# Substitutions in a minibinder against ribosomal protein bL9

The target was the bacterial large ribosomal subunit protein bL9.

Target sequence: MKVILRADITSLGQLGDIKEVAEGYARNYLIPRSLVLEATPGNMKLWEREKEKYEKHKEEKKKAARELAEKLEKISLTVPVKVGEGGKVFGSVTNAHIARGLEENGFKVEKHDILLSEPIKEIGAFTVEIRLHPEVNGALKIWVVEEKSDKE

Starting minibinder: SELDEIRRQIRRLKRQVEREARDPKARKEMERLVRKMESLYRQVKEEEKGMSPKERREMEALLKRVMRSLFRRPRYLLREDRKQ

All structures and binding effects here were computed rather than measured, and would need checking at the bench.

1. R73N replaced an arginine on binder helix 3 that had no lasting contact with the target. With it in place, predicted binding rose above that of the starting design, and the substitution was kept. Asn73 made no stable contact either, and binder Tyr76 lost its hydrogen bond to target Glu85, so the contacts did not explain the gain.

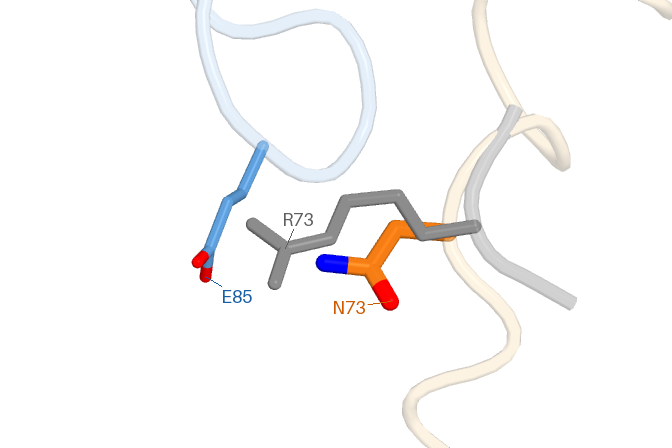
R73N near target Glu85, with the old side chain in gray, the new one in orange and target residues in blue. Each close-up shows one of several predicted models, with close polar atoms joined by dashes; a bond that most other predictions lack is treated as absent in the text.

2. K36F changed a helix 2 lysine that formed a salt bridge with target Glu122 and a hydrogen bond to the backbone of target Ile123. The computed verdict was a large loss, and Lys36 stayed. The variant had no reliable bound structure, probably because a phenyl ring supplies neither a positive charge nor a hydrogen bond donor.

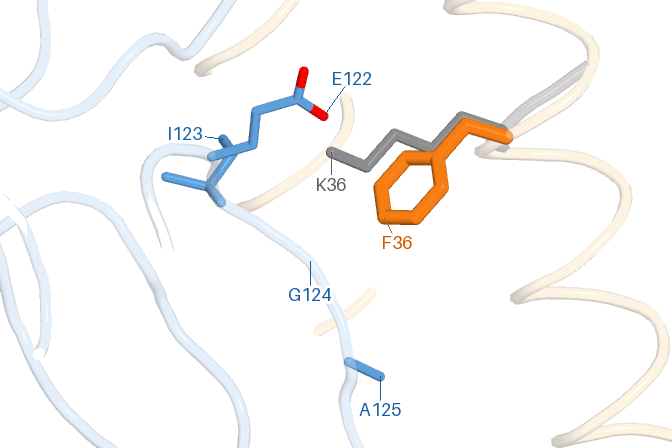
K36F overlaid on the earlier design's pose, with target Glu122, Ile123, Gly124 and Ala125.

3. R75A trimmed a helix 3 arginine that did not consistently touch the target. Modelled binding was far worse than that of the best design so far, so it was dropped. The binder could no longer be placed with confidence, which the contacts did not account for.

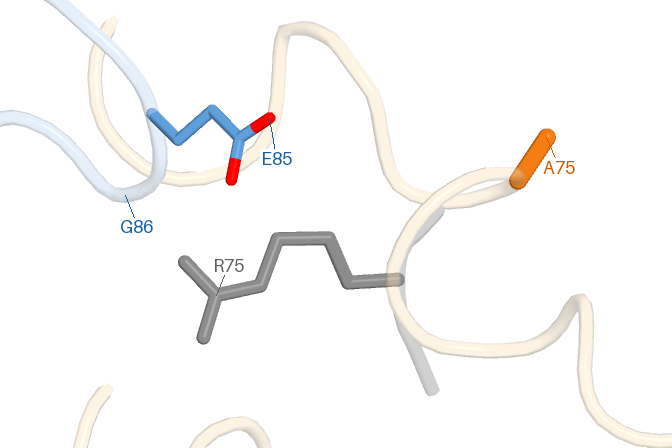
R75A overlaid on the earlier design's pose, with target Glu85 and Gly86.

4. E48V swapped a helix 2 glutamate, also without a regular target partner, for valine. The variant was predicted to bind more strongly and became the best design so far. Val48 stayed out of contact, but binder Ser69 moved its packing from target Glu146 to Ile123, and binder Asn73 and Tyr76 settled against target Gly86. The benefit may have come indirectly, through how helix 3 sat.

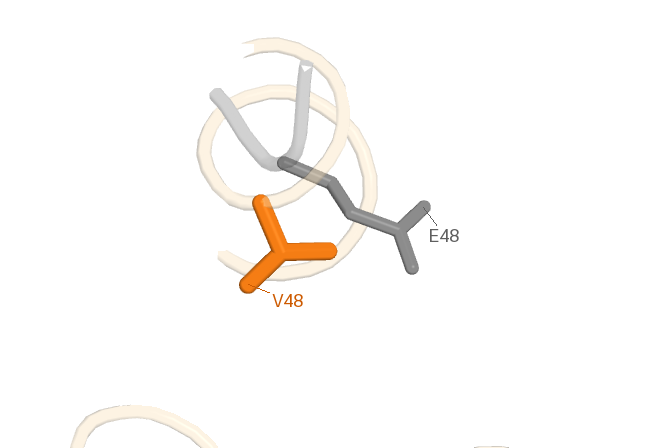
E48V, with no target residue near enough to be drawn.

5. R65V replaced a helix 3 arginine that lay against target Val145 and hydrogen-bonded to the backbone of target Glu146. With valine there, predicted binding fell sharply, and Arg65 was retained. No dependable complex emerged. Valine is short and has no side-chain donor, so it presumably could not do the arginine's work along this target strand.

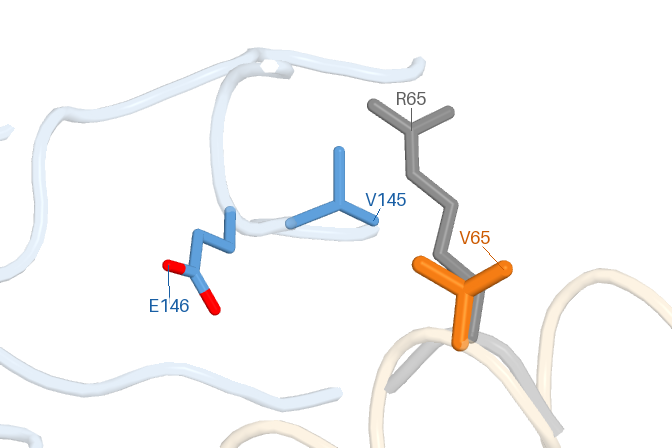
R65V overlaid on the earlier design's pose, with target Val145 and Glu146.

6. K36L put leucine in place of the binder lysine that held target Glu122 and the Ile123 backbone. It came out as a large predicted loss and was discarded. The binding mode was again uncertain. An aliphatic side chain had now fared like an aromatic one, pointing to the missing polar bonds more than to ring bulk.

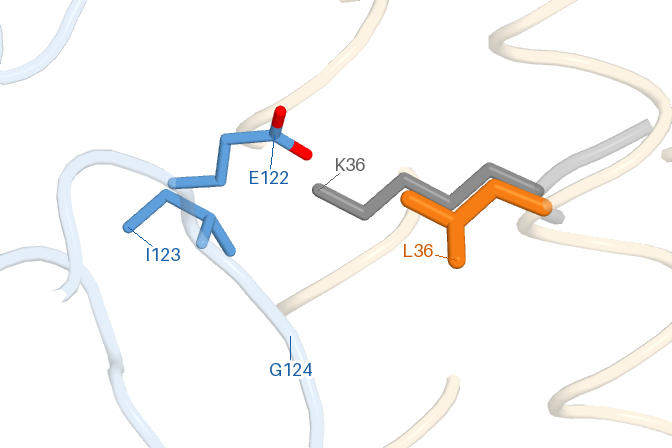
K36L overlaid on the earlier design's pose, with target Glu122, Ile123 and Gly124.

7. K36Q offered the same lysine's partners, target Glu122 and Ile123, a neutral amide. Computed binding was worse than that of the best design so far, which kept its lysine. Gln36 hydrogen-bonded to both Glu122 and the Ile123 backbone, while binder Arg65 came up against the like-charged target Lys148. The drop was milder than with leucine or phenylalanine, suggesting that hydrogen bonds did part of the job and the charge added more.

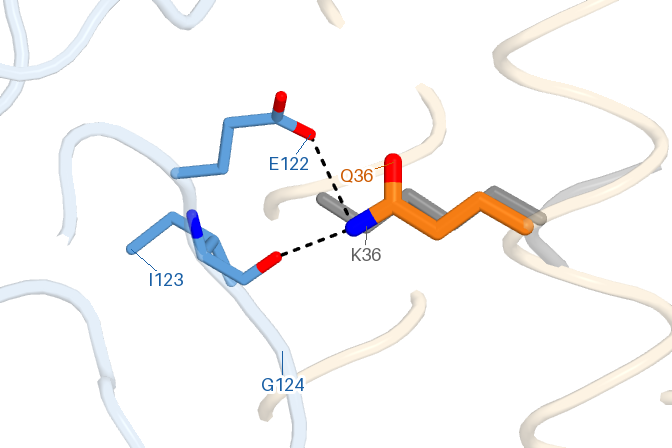
K36Q with target Glu122, Ile123 and Gly124.

8. M59F altered a helix 3 methionine that rested on target Trp143. The variant was expected to bind far more weakly than the best design so far and was set aside. It gave no trustworthy bound arrangement. Pairing two aromatic rings can be favorable, but a rigid phenyl group may not have fitted where flexible methionine did.

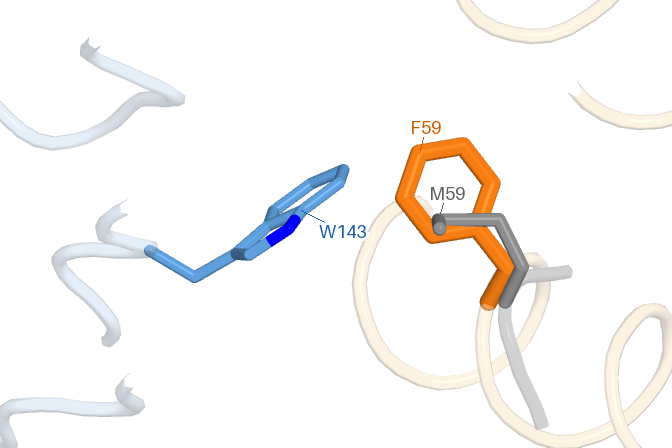
M59F overlaid on the earlier design's pose, with target Trp143.

9. N73R restored the binder's original arginine where asparagine had been touching target Gly86. With it back, predicted binding rose, and it was carried forward. Arg73 hydrogen-bonded to the Gly86 backbone and lay along target Gly87 and Lys88, despite the lysine's like charge. Only E48V distinguished this comparison from trial 1, where asparagine had been preferred, so that substitution may have brought the target loop within the arginine's reach.

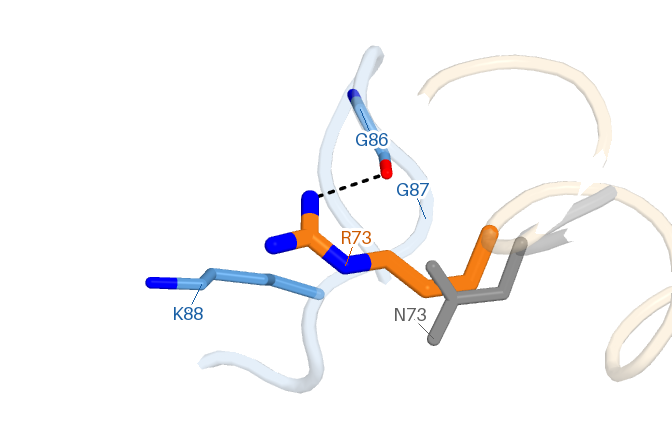
N73R with target Gly86, Gly87 and Lys88.

10. K36F was tried on the updated binder, whose lysine still bonded to target Glu122 and Ile123. The computed verdict was once more a large loss, and it was not kept. No convincing complex formed, so the added loop contacts apparently could not make up for the lysine.

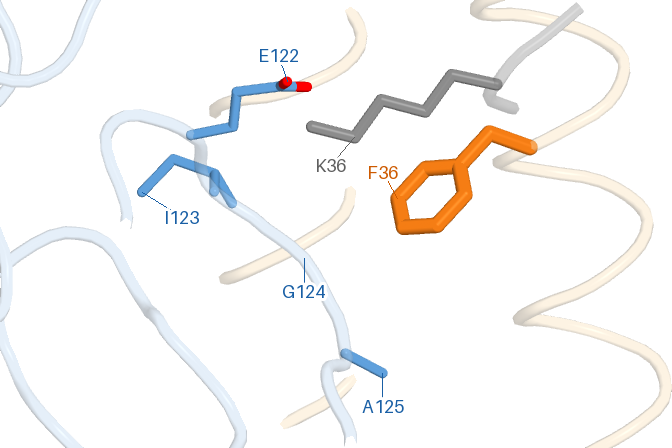
K36F with target Glu122, Ile123, Gly124 and Ala125.

11. R32S removed the other salt bridge from helix 2 to target Glu122. Predicted binding was on par with the best design so far, which stayed unchanged. Ser32 had no lasting contact. Binder Lys36 gained packing against Glu122, as did binder Leu40 against target Ala125, while binder Ser69 came away from target Ile123. The second bridge seemed dispensable with Lys36 present.

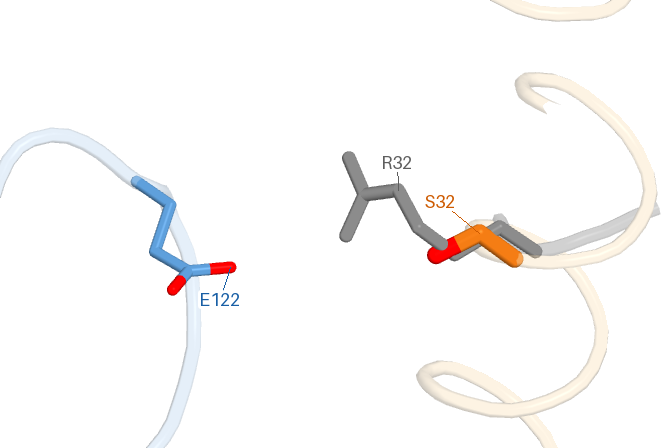
R32S with target Glu122.

12. Y76S shrank a helix 3 tyrosine that leaned on target Gly86. The variant was predicted to bind much more weakly, and Tyr76 remained. The binder's position on the target became unclear. Glycine leaves backbone exposed for a flat ring to cover, and serine was probably too small for that role.

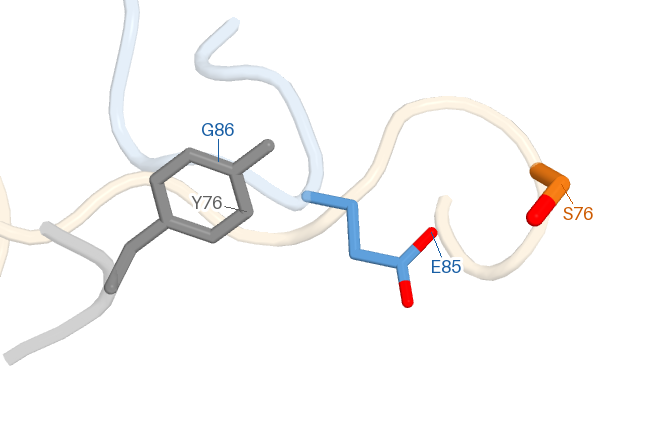
Y76S overlaid on the earlier design's pose, with target Glu85 and Gly86.

13. R72E reversed the charge of a helix 3 arginine that was salt-bridged to target Glu146. With glutamate in place, computed binding stayed about level, and the substitution was not adopted. Glu72 sat near the equally negative Glu146, but the like-charge approach of binder Arg73 to target Lys88 disappeared. These effects may have offset each other, or the bridge may have been worth little.

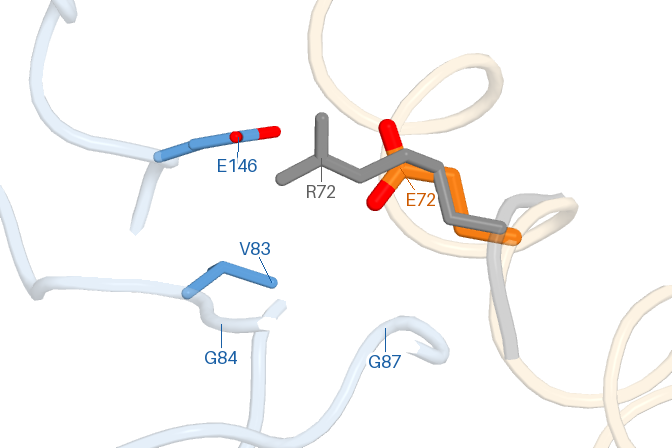
R72E with target Val83, Gly84, Gly87 and Glu146.

14. S69K lengthened a helix 3 serine that touched target Ile123 and hydrogen-bonded to target Glu146. The prediction was a large loss, so it went no further. The binder found no well-defined placement. Although lysine could in principle pair with Glu146, it was likely too long for this spot.

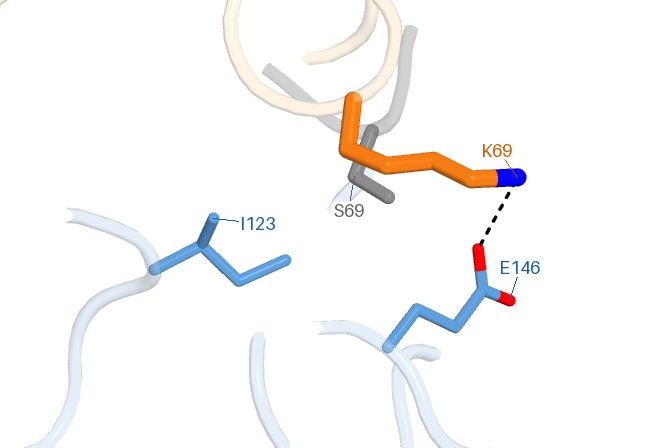
S69K with target Ile123 and Glu146.

15. L62F enlarged a helix 3 leucine that sat against target Trp143. Modelled binding was far worse than that of the best design so far, and the variant was dropped. Phe62 reached target Thr78, Trp143 and Val145, but binder Met59, Arg65 and Ser69 lost their packing against target Trp143, Val145 and Ile123, respectively. The ring seemingly won its own contacts by propping its neighbors away.

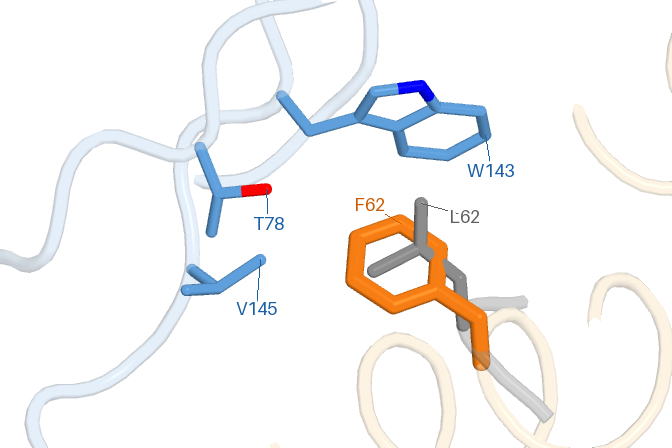
L62F with target Thr78, Trp143 and Val145.

16. K36L was repeated with binder Arg73 restored, again replacing the lysine bonded to target Glu122 and Ile123. The variant was expected to bind far more weakly and was rejected. As in trial 6, no reliable complex appeared, consistent with this target site needing a polar partner.

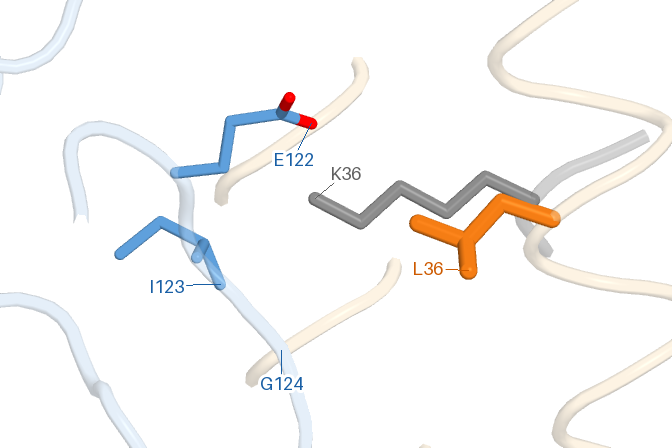
K36L overlaid on the earlier design's pose, with target Glu122, Ile123 and Gly124.

17. M59H exchanged the binder methionine on target Trp143 for histidine. Predicted binding held roughly level, and Met59 stayed. His59 only grazed the tryptophan, so close packing here looked optional. That suggested the trouble in trial 8 lay in accommodating the larger, more hydrophobic phenylalanine.

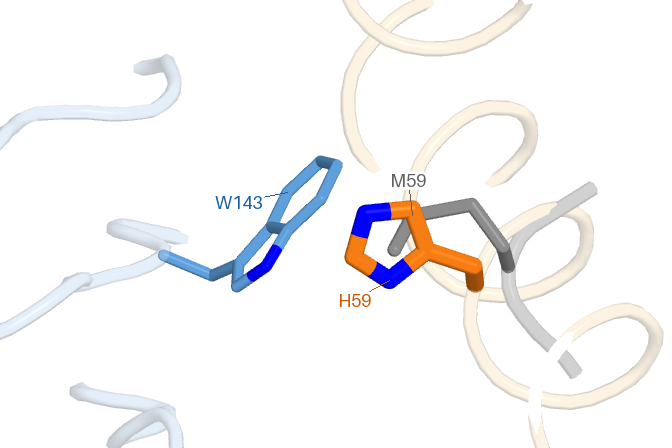
M59H with target Trp143.

18. L62V/S69T changed two helix 3 residues, the leucine on target Trp143 and the serine that met target Ile123 and hydrogen-bonded to Glu146. The computed verdict was a gain, and both were kept. Val62 still touched Trp143, while Thr69 preserved the hydrogen bond and nestled against target Val83, Ile123 and Glu146. Threonine's extra methyl may have filled a gap, but neither substitution was tried alone, so the credit belonged to the pair.

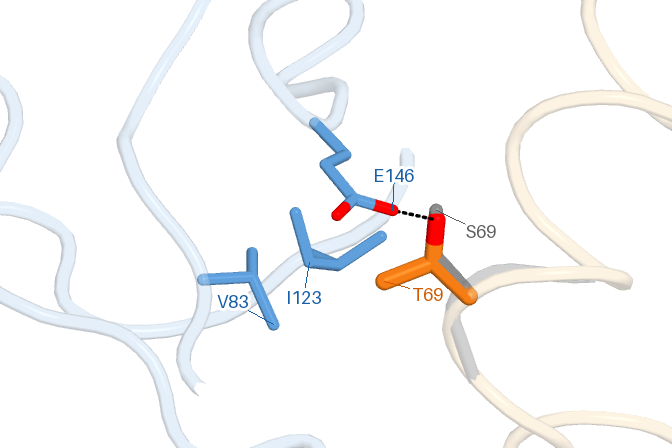
S69T with target Val83, Ile123 and Glu146.

19. T69I replaced that binder threonine, which touched target Val83, Ile123 and Glu146 and hydrogen-bonded to the glutamate. Predicted binding was far worse than that of the best design so far, so Thr69 stayed. Ile69 contacted the same residues without the hydrogen bond. Losing the hydroxyl beside a carboxylate was the likely cause, though added bulk may have contributed.

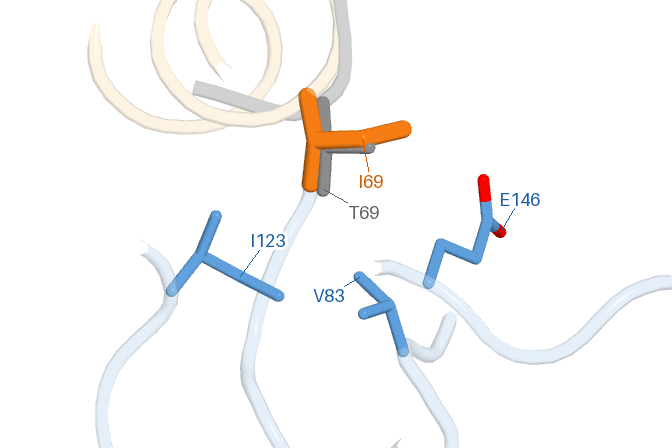
T69I with target Val83, Ile123 and Glu146.

The best design overall came from trial 18. It carried E48V/L62V/S69T, had a confidently modelled interface, and was predicted to bind far better than the starting minibinder.

Final sequence: SELDEIRRQIRRLKRQVEREARDPKARKEMERLVRKMESLYRQVKEEVKGMSPKERREMEAVLKRVMRTLFRRPRYLLREDRKQ

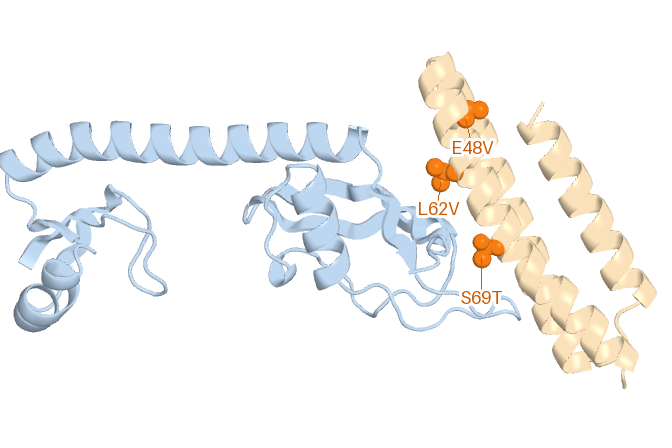
The whole final complex, with the target in pale blue, the binder in pale orange and side chains that differ from the start as orange spheres.

The predictions favored a binder that covered target Trp143 and Ile123 with aliphatic side chains. Binder Leu40, Val44, Met59, Val62 and Val66 met the tryptophan, and Val66 and Leu70 met the isoleucine, though only positions 59 and 62 were varied. Around that patch, the preferred binder residues were Lys36 for target Glu122 and the Ile123 backbone, Arg65 for target Val145 and the Glu146 backbone, and a small hydroxyl side chain at 69 for Glu146. The target loop at Gly86 was best served by binder Tyr76 and, once Val48 was present, Arg73.

The binder's salt bridges from Arg32 and Arg72 could each be given up at little predicted cost, and histidine was tolerated at 59. The choices to avoid, by these predictions, were an uncharged and especially a hydrophobic residue at 36, phenylalanine at 59 or 62, lysine or isoleucine at 69, and short replacements for Arg65, Tyr76 or even Arg75, which had no lasting target contact.